Scientist: The target is a Fido domain-containing protein: MTIHFISAEEIVRFHDRLLQVTPGITGMPDPGRAEALMYRVLNKYEYEGVNDIWLLAAMHLLAIARGHIFNDGNKRTALFITLLFLKRNGIDVAANPAFVEMTVNAAAGRLTLEEIAAQLRA

The starting minibinder is: NGEQWFNPDLPKWMGLAFALAIIDEIKEMPDSDEDVRKAKKDGRKLKRRIKKYVKDKRESDPSDEEARRKARRQFRRIKKLALKVFRQFDKLQ

All the structures and outcomes we discuss are computed, not measured.

The first variant is W5F/W13N/R37K. Binder Trp5 touches target Phe80 and Leu83, Trp13 meets target Leu18, Thr22, Arg76 and Phe80, and Arg37 has no stable contact. What happens?

Colleague: The set is predicted to be harmless but no gain, so the parent stays. Phe5 keeps both partners, while Asn13 keeps Leu18 and hydrogen-bonds to Thr22, perhaps offsetting the lost ring.

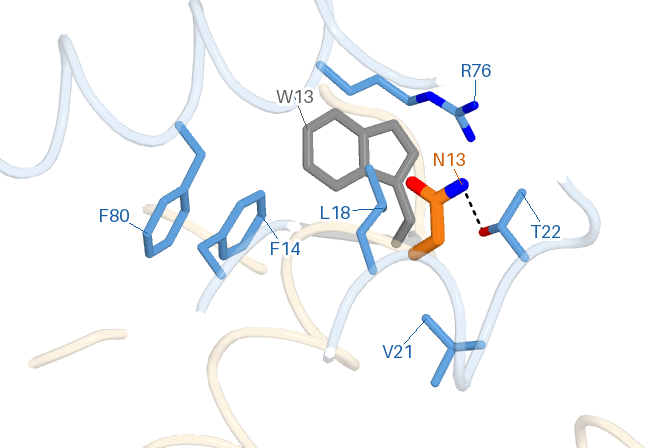
W13N near target Leu18, Thr22, Arg76 and Phe80, with the old side chain gray, the new one orange and target residues blue. These views use one predicted model apiece and draw its polar contacts as dashes; the text counts only contacts that most of the models share.

Scientist: What about D24L? Asp24, on the binder's first helix, forms a salt bridge with target Arg17.

Colleague: It is predicted to be harmful, and no reliable pose emerges. Leucine cannot pair with arginine's charge, which is the likely cost.

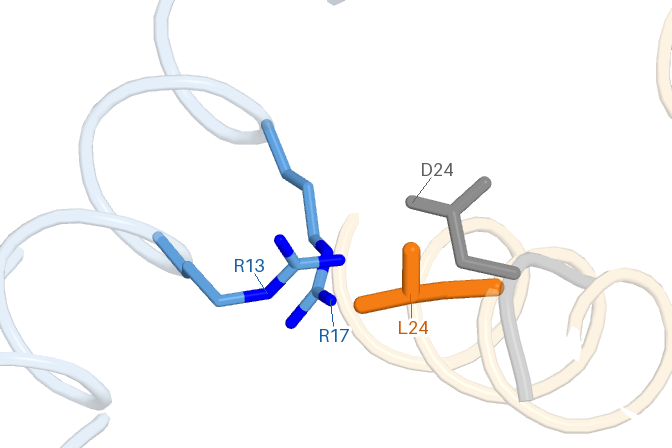
D24L laid onto the parent's pose, beside target Arg13 and Arg17.

Scientist: And L10Q/L20D? Binder Leu10, in the loop, touches target Ala95, and Leu20, in the first helix, lies against target Arg17 and Gln20.

Colleague: This pair is also predicted to be harmful, with an uncertain pose. Making both leucines polar probably costs packing, though neither mutation can be blamed individually.

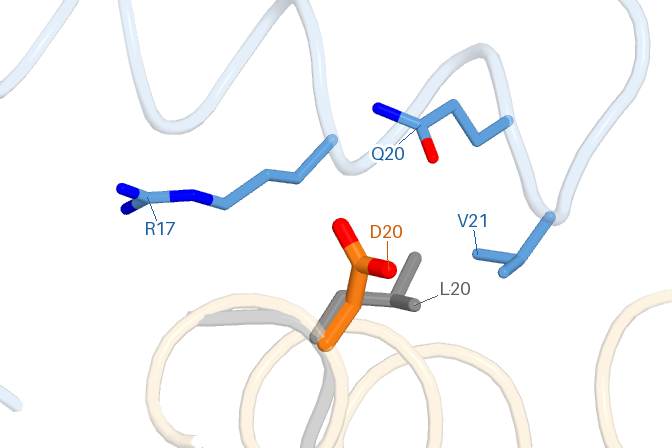
L20D laid onto the parent's pose, near target Arg17, Gln20 and Val21.

Scientist: D9A changes a binder loop residue resting on target Pro97. How does it fare?

Colleague: It is predicted to be very helpful, and this variant becomes the parent. Ala9 sits against target Ala95. A methyl group plausibly suits this nonpolar patch better than a carboxylate, which prefers water.

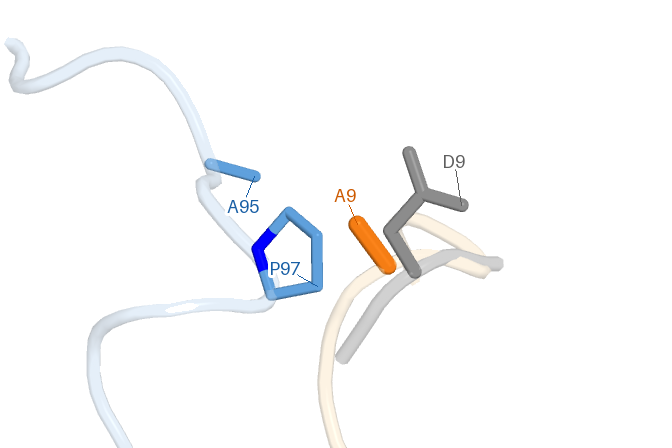
D9A with target Ala95 and Pro97.

Scientist: Met14, in the binder's first helix, contacts target Leu79, Phe80 and Leu83. What does M14L do?

Colleague: The swap is predicted to be harmful. Leu14 misses Leu79, and binder Trp13 loses Phe80. Methionine's longer, flexible chain may reach where a branched one cannot.

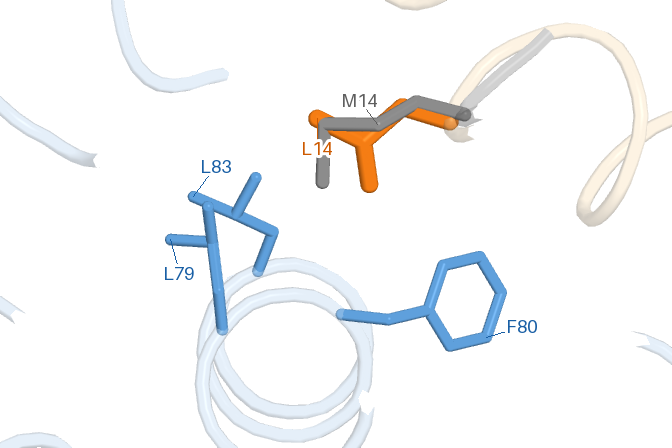
M14L with target Leu79, Phe80 and Leu83.

Scientist: How about W5I/L10W in the binder loop? Trp5 now covers target Phe80, Leu83 and Leu84, and Leu10 touches target Ala95.

Colleague: Together they are predicted to be harmful. Trp10 adds target Leu83 and Phe99, but Ile5 makes no lasting contact. The new packing may not repay the loss at position 5.

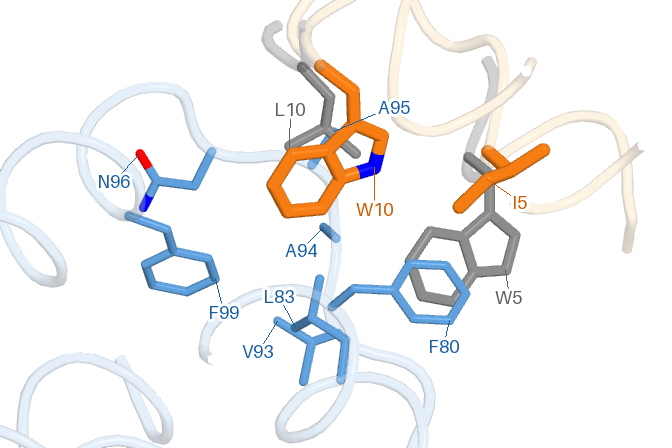
W5I/L10W with target Phe80, Leu83, Ala95 and Phe99.

Scientist: What if D24H replaces the aspartate paired with target Arg17?

Colleague: That is predicted to be harmful. His24 still touches Arg17 and hydrogen-bonds to it, but histidine is mostly neutral, suggesting that the charge itself matters.

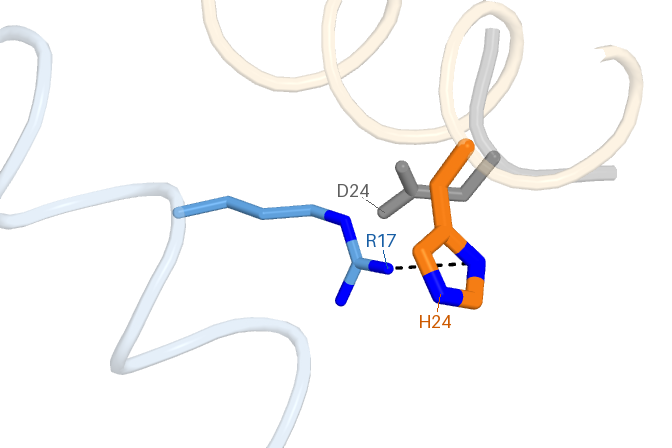
D24H with target Arg17.

Scientist: Val54, on the binder's second helix, leans on target Val21. What comes of V54M?

Colleague: Methionine there is predicted to be harmful. It keeps the same partner, while binder Ala9 loses target Ala95. The contacts offer no clear explanation.

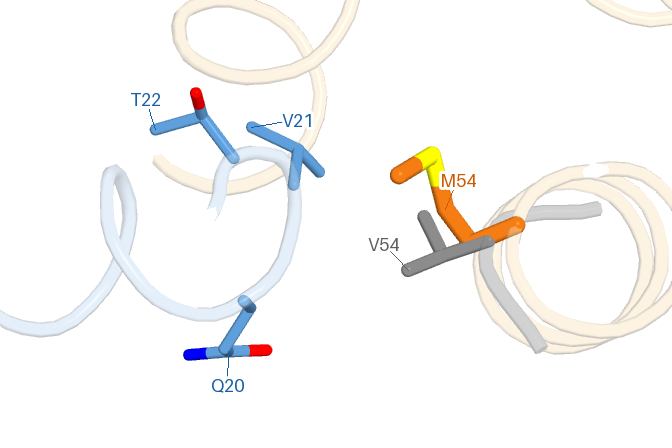
V54M with target Gln20, Val21 and Thr22.

Scientist: Next is A17L/K47E/K51L. Binder Ala17, in the first helix, touches target Phe14. In the second helix, Lys47 grazes target Gln20 and Lys51 has no regular partner.

Colleague: The trio is predicted to be very helpful and is carried forward. Leu17 nestles against target Arg17, Leu18 and Phe80, Glu47 forms a salt bridge with Arg17, and Leu51 brushes Gln20. Fuller packing and charge pairing could both contribute, although binder Lys27 now lies near the like-charged Arg17.

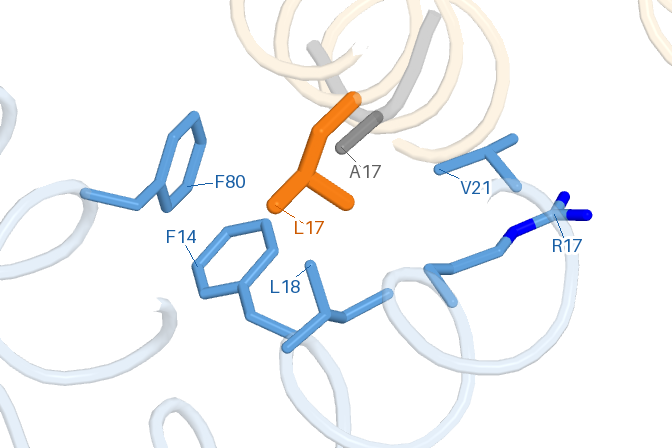
A17L with target Phe14, Arg17, Leu18 and Phe80.

Scientist: And F18Y? Phe18, in the binder's first helix, only skims target Phe80, Leu84 and Lys87.

Colleague: It is predicted to be helpful and joins the parent. Tyr18 settles on Leu84, and binder Met14 regains target Leu79, lost in the previous step. The fit seems closer, though the hydroxyl has no evident partner.

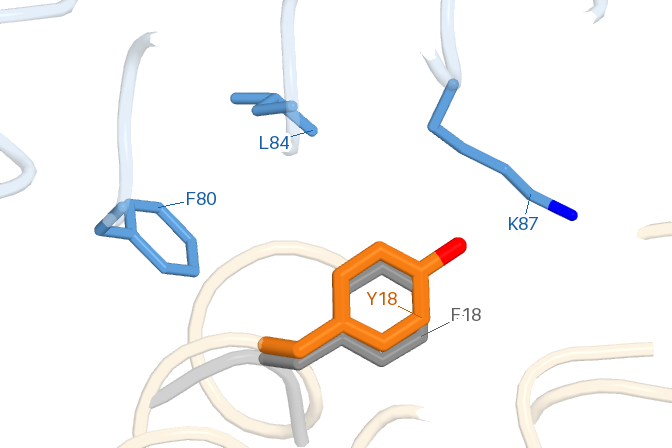
F18Y with target Phe80, Leu84 and Lys87.

Scientist: L17A restores alanine where the binder's leucine meets target Arg17, Leu18 and Phe80. What follows?

Colleague: The reversal is predicted to be very harmful. Ala17 touches target Phe14 and Phe80 but not Arg17 or Leu18, and the loop's contacts rearrange. Since binder Glu47 and Leu51 remain, this isolates the leucine's value, probably in filling space between target helices.

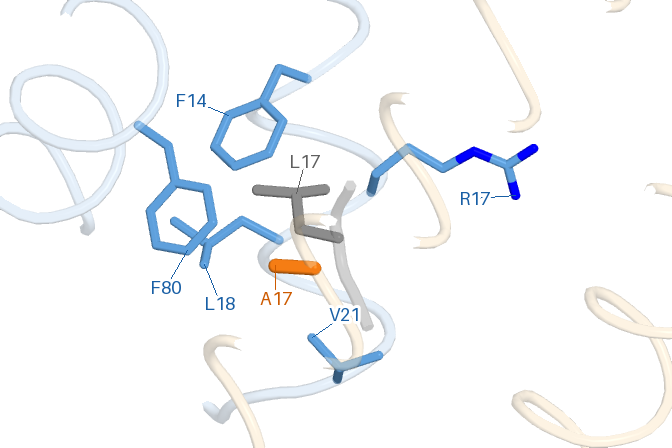
L17A with target Phe14, Arg17, Leu18 and Phe80.

Scientist: What about N1D/P11F in the binder loop? Asn1 just reaches target Lys87, and Pro11 rests on target Val100.

Colleague: This combination is predicted to be very harmful. Asp1 has no stable contact, Phe11 meets target Ala95, Asn96 and Pro97, and the binder shifts, moving its Trp5 from the hydrophobic patch to target Lys75 and Arg76. Proline may hold the loop in shape, but its effect is not isolated.

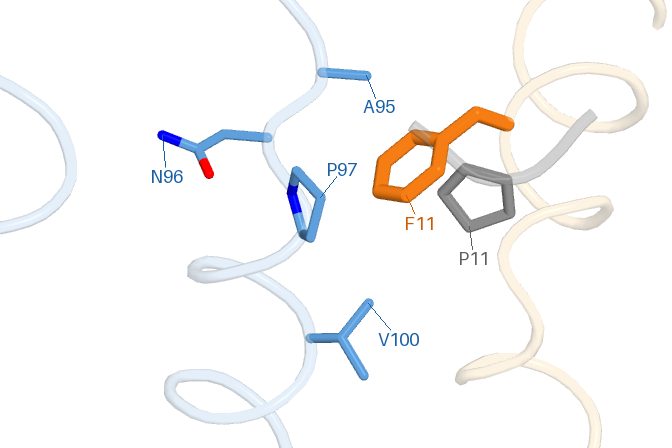
P11F with target Ala95, Asn96, Pro97 and Val100.

Scientist: D24N puts an amide in place of the carboxylate that pairs with target Arg17. How does that compare?

Colleague: It is predicted to be harmful. The pose moves, and Asn24 only grazes target Arg13, Phe14 and Arg17. Asparagine is nearly aspartate's size, which again points to charge.

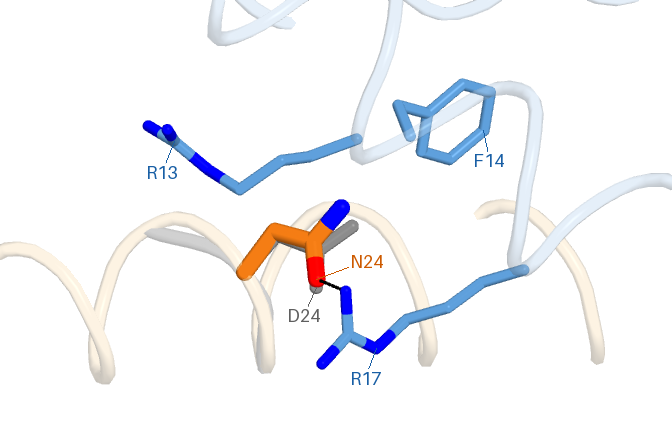
D24N with the parent laid onto the new pose, near target Arg13, Phe14 and Arg17.

Scientist: And L10F, at the binder leucine touching target Ala95?

Colleague: That is predicted to be harmless, about level with the parent, which stays. Phe10 adds target Leu83 and Phe99, while binder Trp5 loses target Leu84, so gain and loss may cancel.

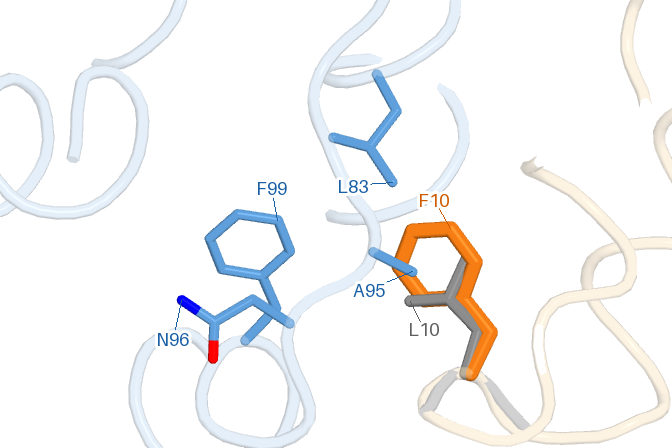
L10F with target Leu83, Ala95 and Phe99.

Scientist: In the binder loop, Asn7 contacts target Ala95, and Ala9 contacts target Ala95 and Pro97. What does N7F/A9V do?

Colleague: The pair is predicted to be harmful. Phe7 finds no steady partner, and Val9 keeps only Ala95. Larger side chains may fit poorly here, though either mutation could be responsible.

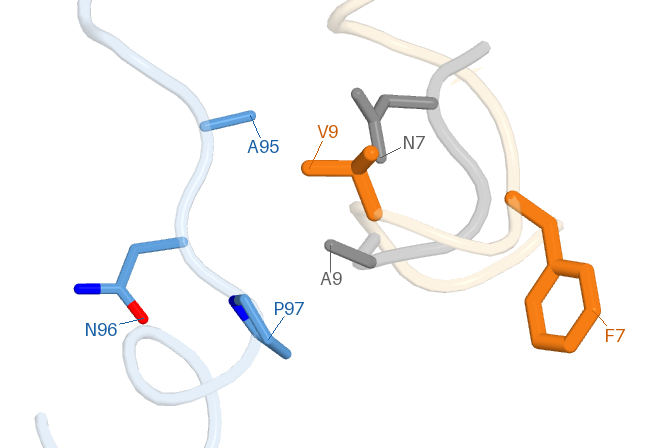
N7F/A9V with target Ala95, Asn96 and Pro97.

Scientist: How about M14I/D24I? Binder Met14 spans target Leu79, Phe80 and Leu83, while Asp24 pairs with target Arg17.

Colleague: These are predicted to be very harmful together. In an altered pose, Ile14 keeps only Phe80, and Ile24 touches target Phe14 with no salt bridge. Both losses probably count, given the single mutations at these positions.

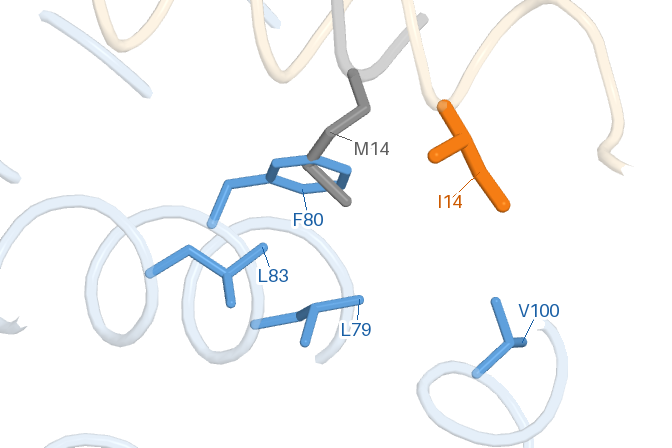
M14I with target Leu79, Phe80, Leu83 and Val100.

Scientist: And N7S/A21V? Binder Asn7 touches target Ala95, and Ala21, in the first helix, touches target Phe14.

Colleague: This variant is predicted to be helpful and becomes the parent. Ser7 only brushes Ala95, while binder Val21 contacts target Phe14 and Phe80, and binder Tyr18 also gains Phe80. Valine may fill the space between those rings, although the two mutations cannot be separated.

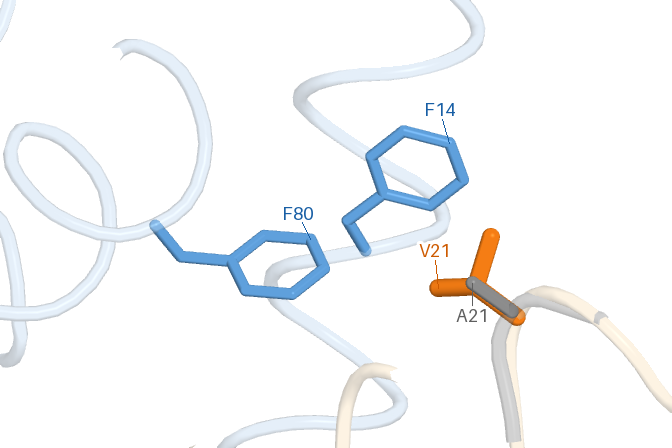
A21V with target Phe14 and Phe80.

Scientist: Which design is best overall?

Colleague: That latest parent, carrying N7S/D9A/A17L/F18Y/A21V/K47E/K51L. It is predicted to be far better than the start, with a confidently modelled interface.

Its sequence is: NGEQWFSPALPKWMGLLYALVIIDEIKEMPDSDEDVRKAKKDGRKLERRILKYVKDKRESDPSDEEARRKARRQFRRIKKLALKVFRQFDKLQ

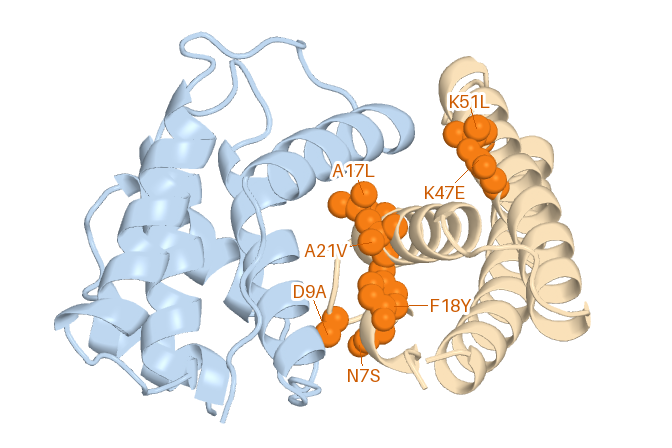
The final complex, with the target pale blue, the binder pale orange and side chains that differ from the start as orange spheres.

Scientist: So what does this target want from a binder?

Colleague: The predictions favor close hydrophobic packing over target Phe14, Leu18, Leu79, Phe80, Leu83 and Leu84. The binder's first helix supplies it through flexible Met14, bulky Leu17 and aromatic Tyr18, each supported by a single mutation, and probably through its Val21. They also favor negative charge beside target Arg17, clearly from binder Asp24 and possibly from Glu47. In the binder loop, they favor a small nonpolar residue at position 9 and tolerate leucine or phenylalanine at 10. An aromatic at 5, proline at 11 and the helix's Leu20 look worth keeping, though that evidence comes from combined mutations.

The changes to avoid in the binder, by these predictions, are removing the charge at 24, shrinking 17, branching at 14, and placing aspartate at 9 or methionine at 54.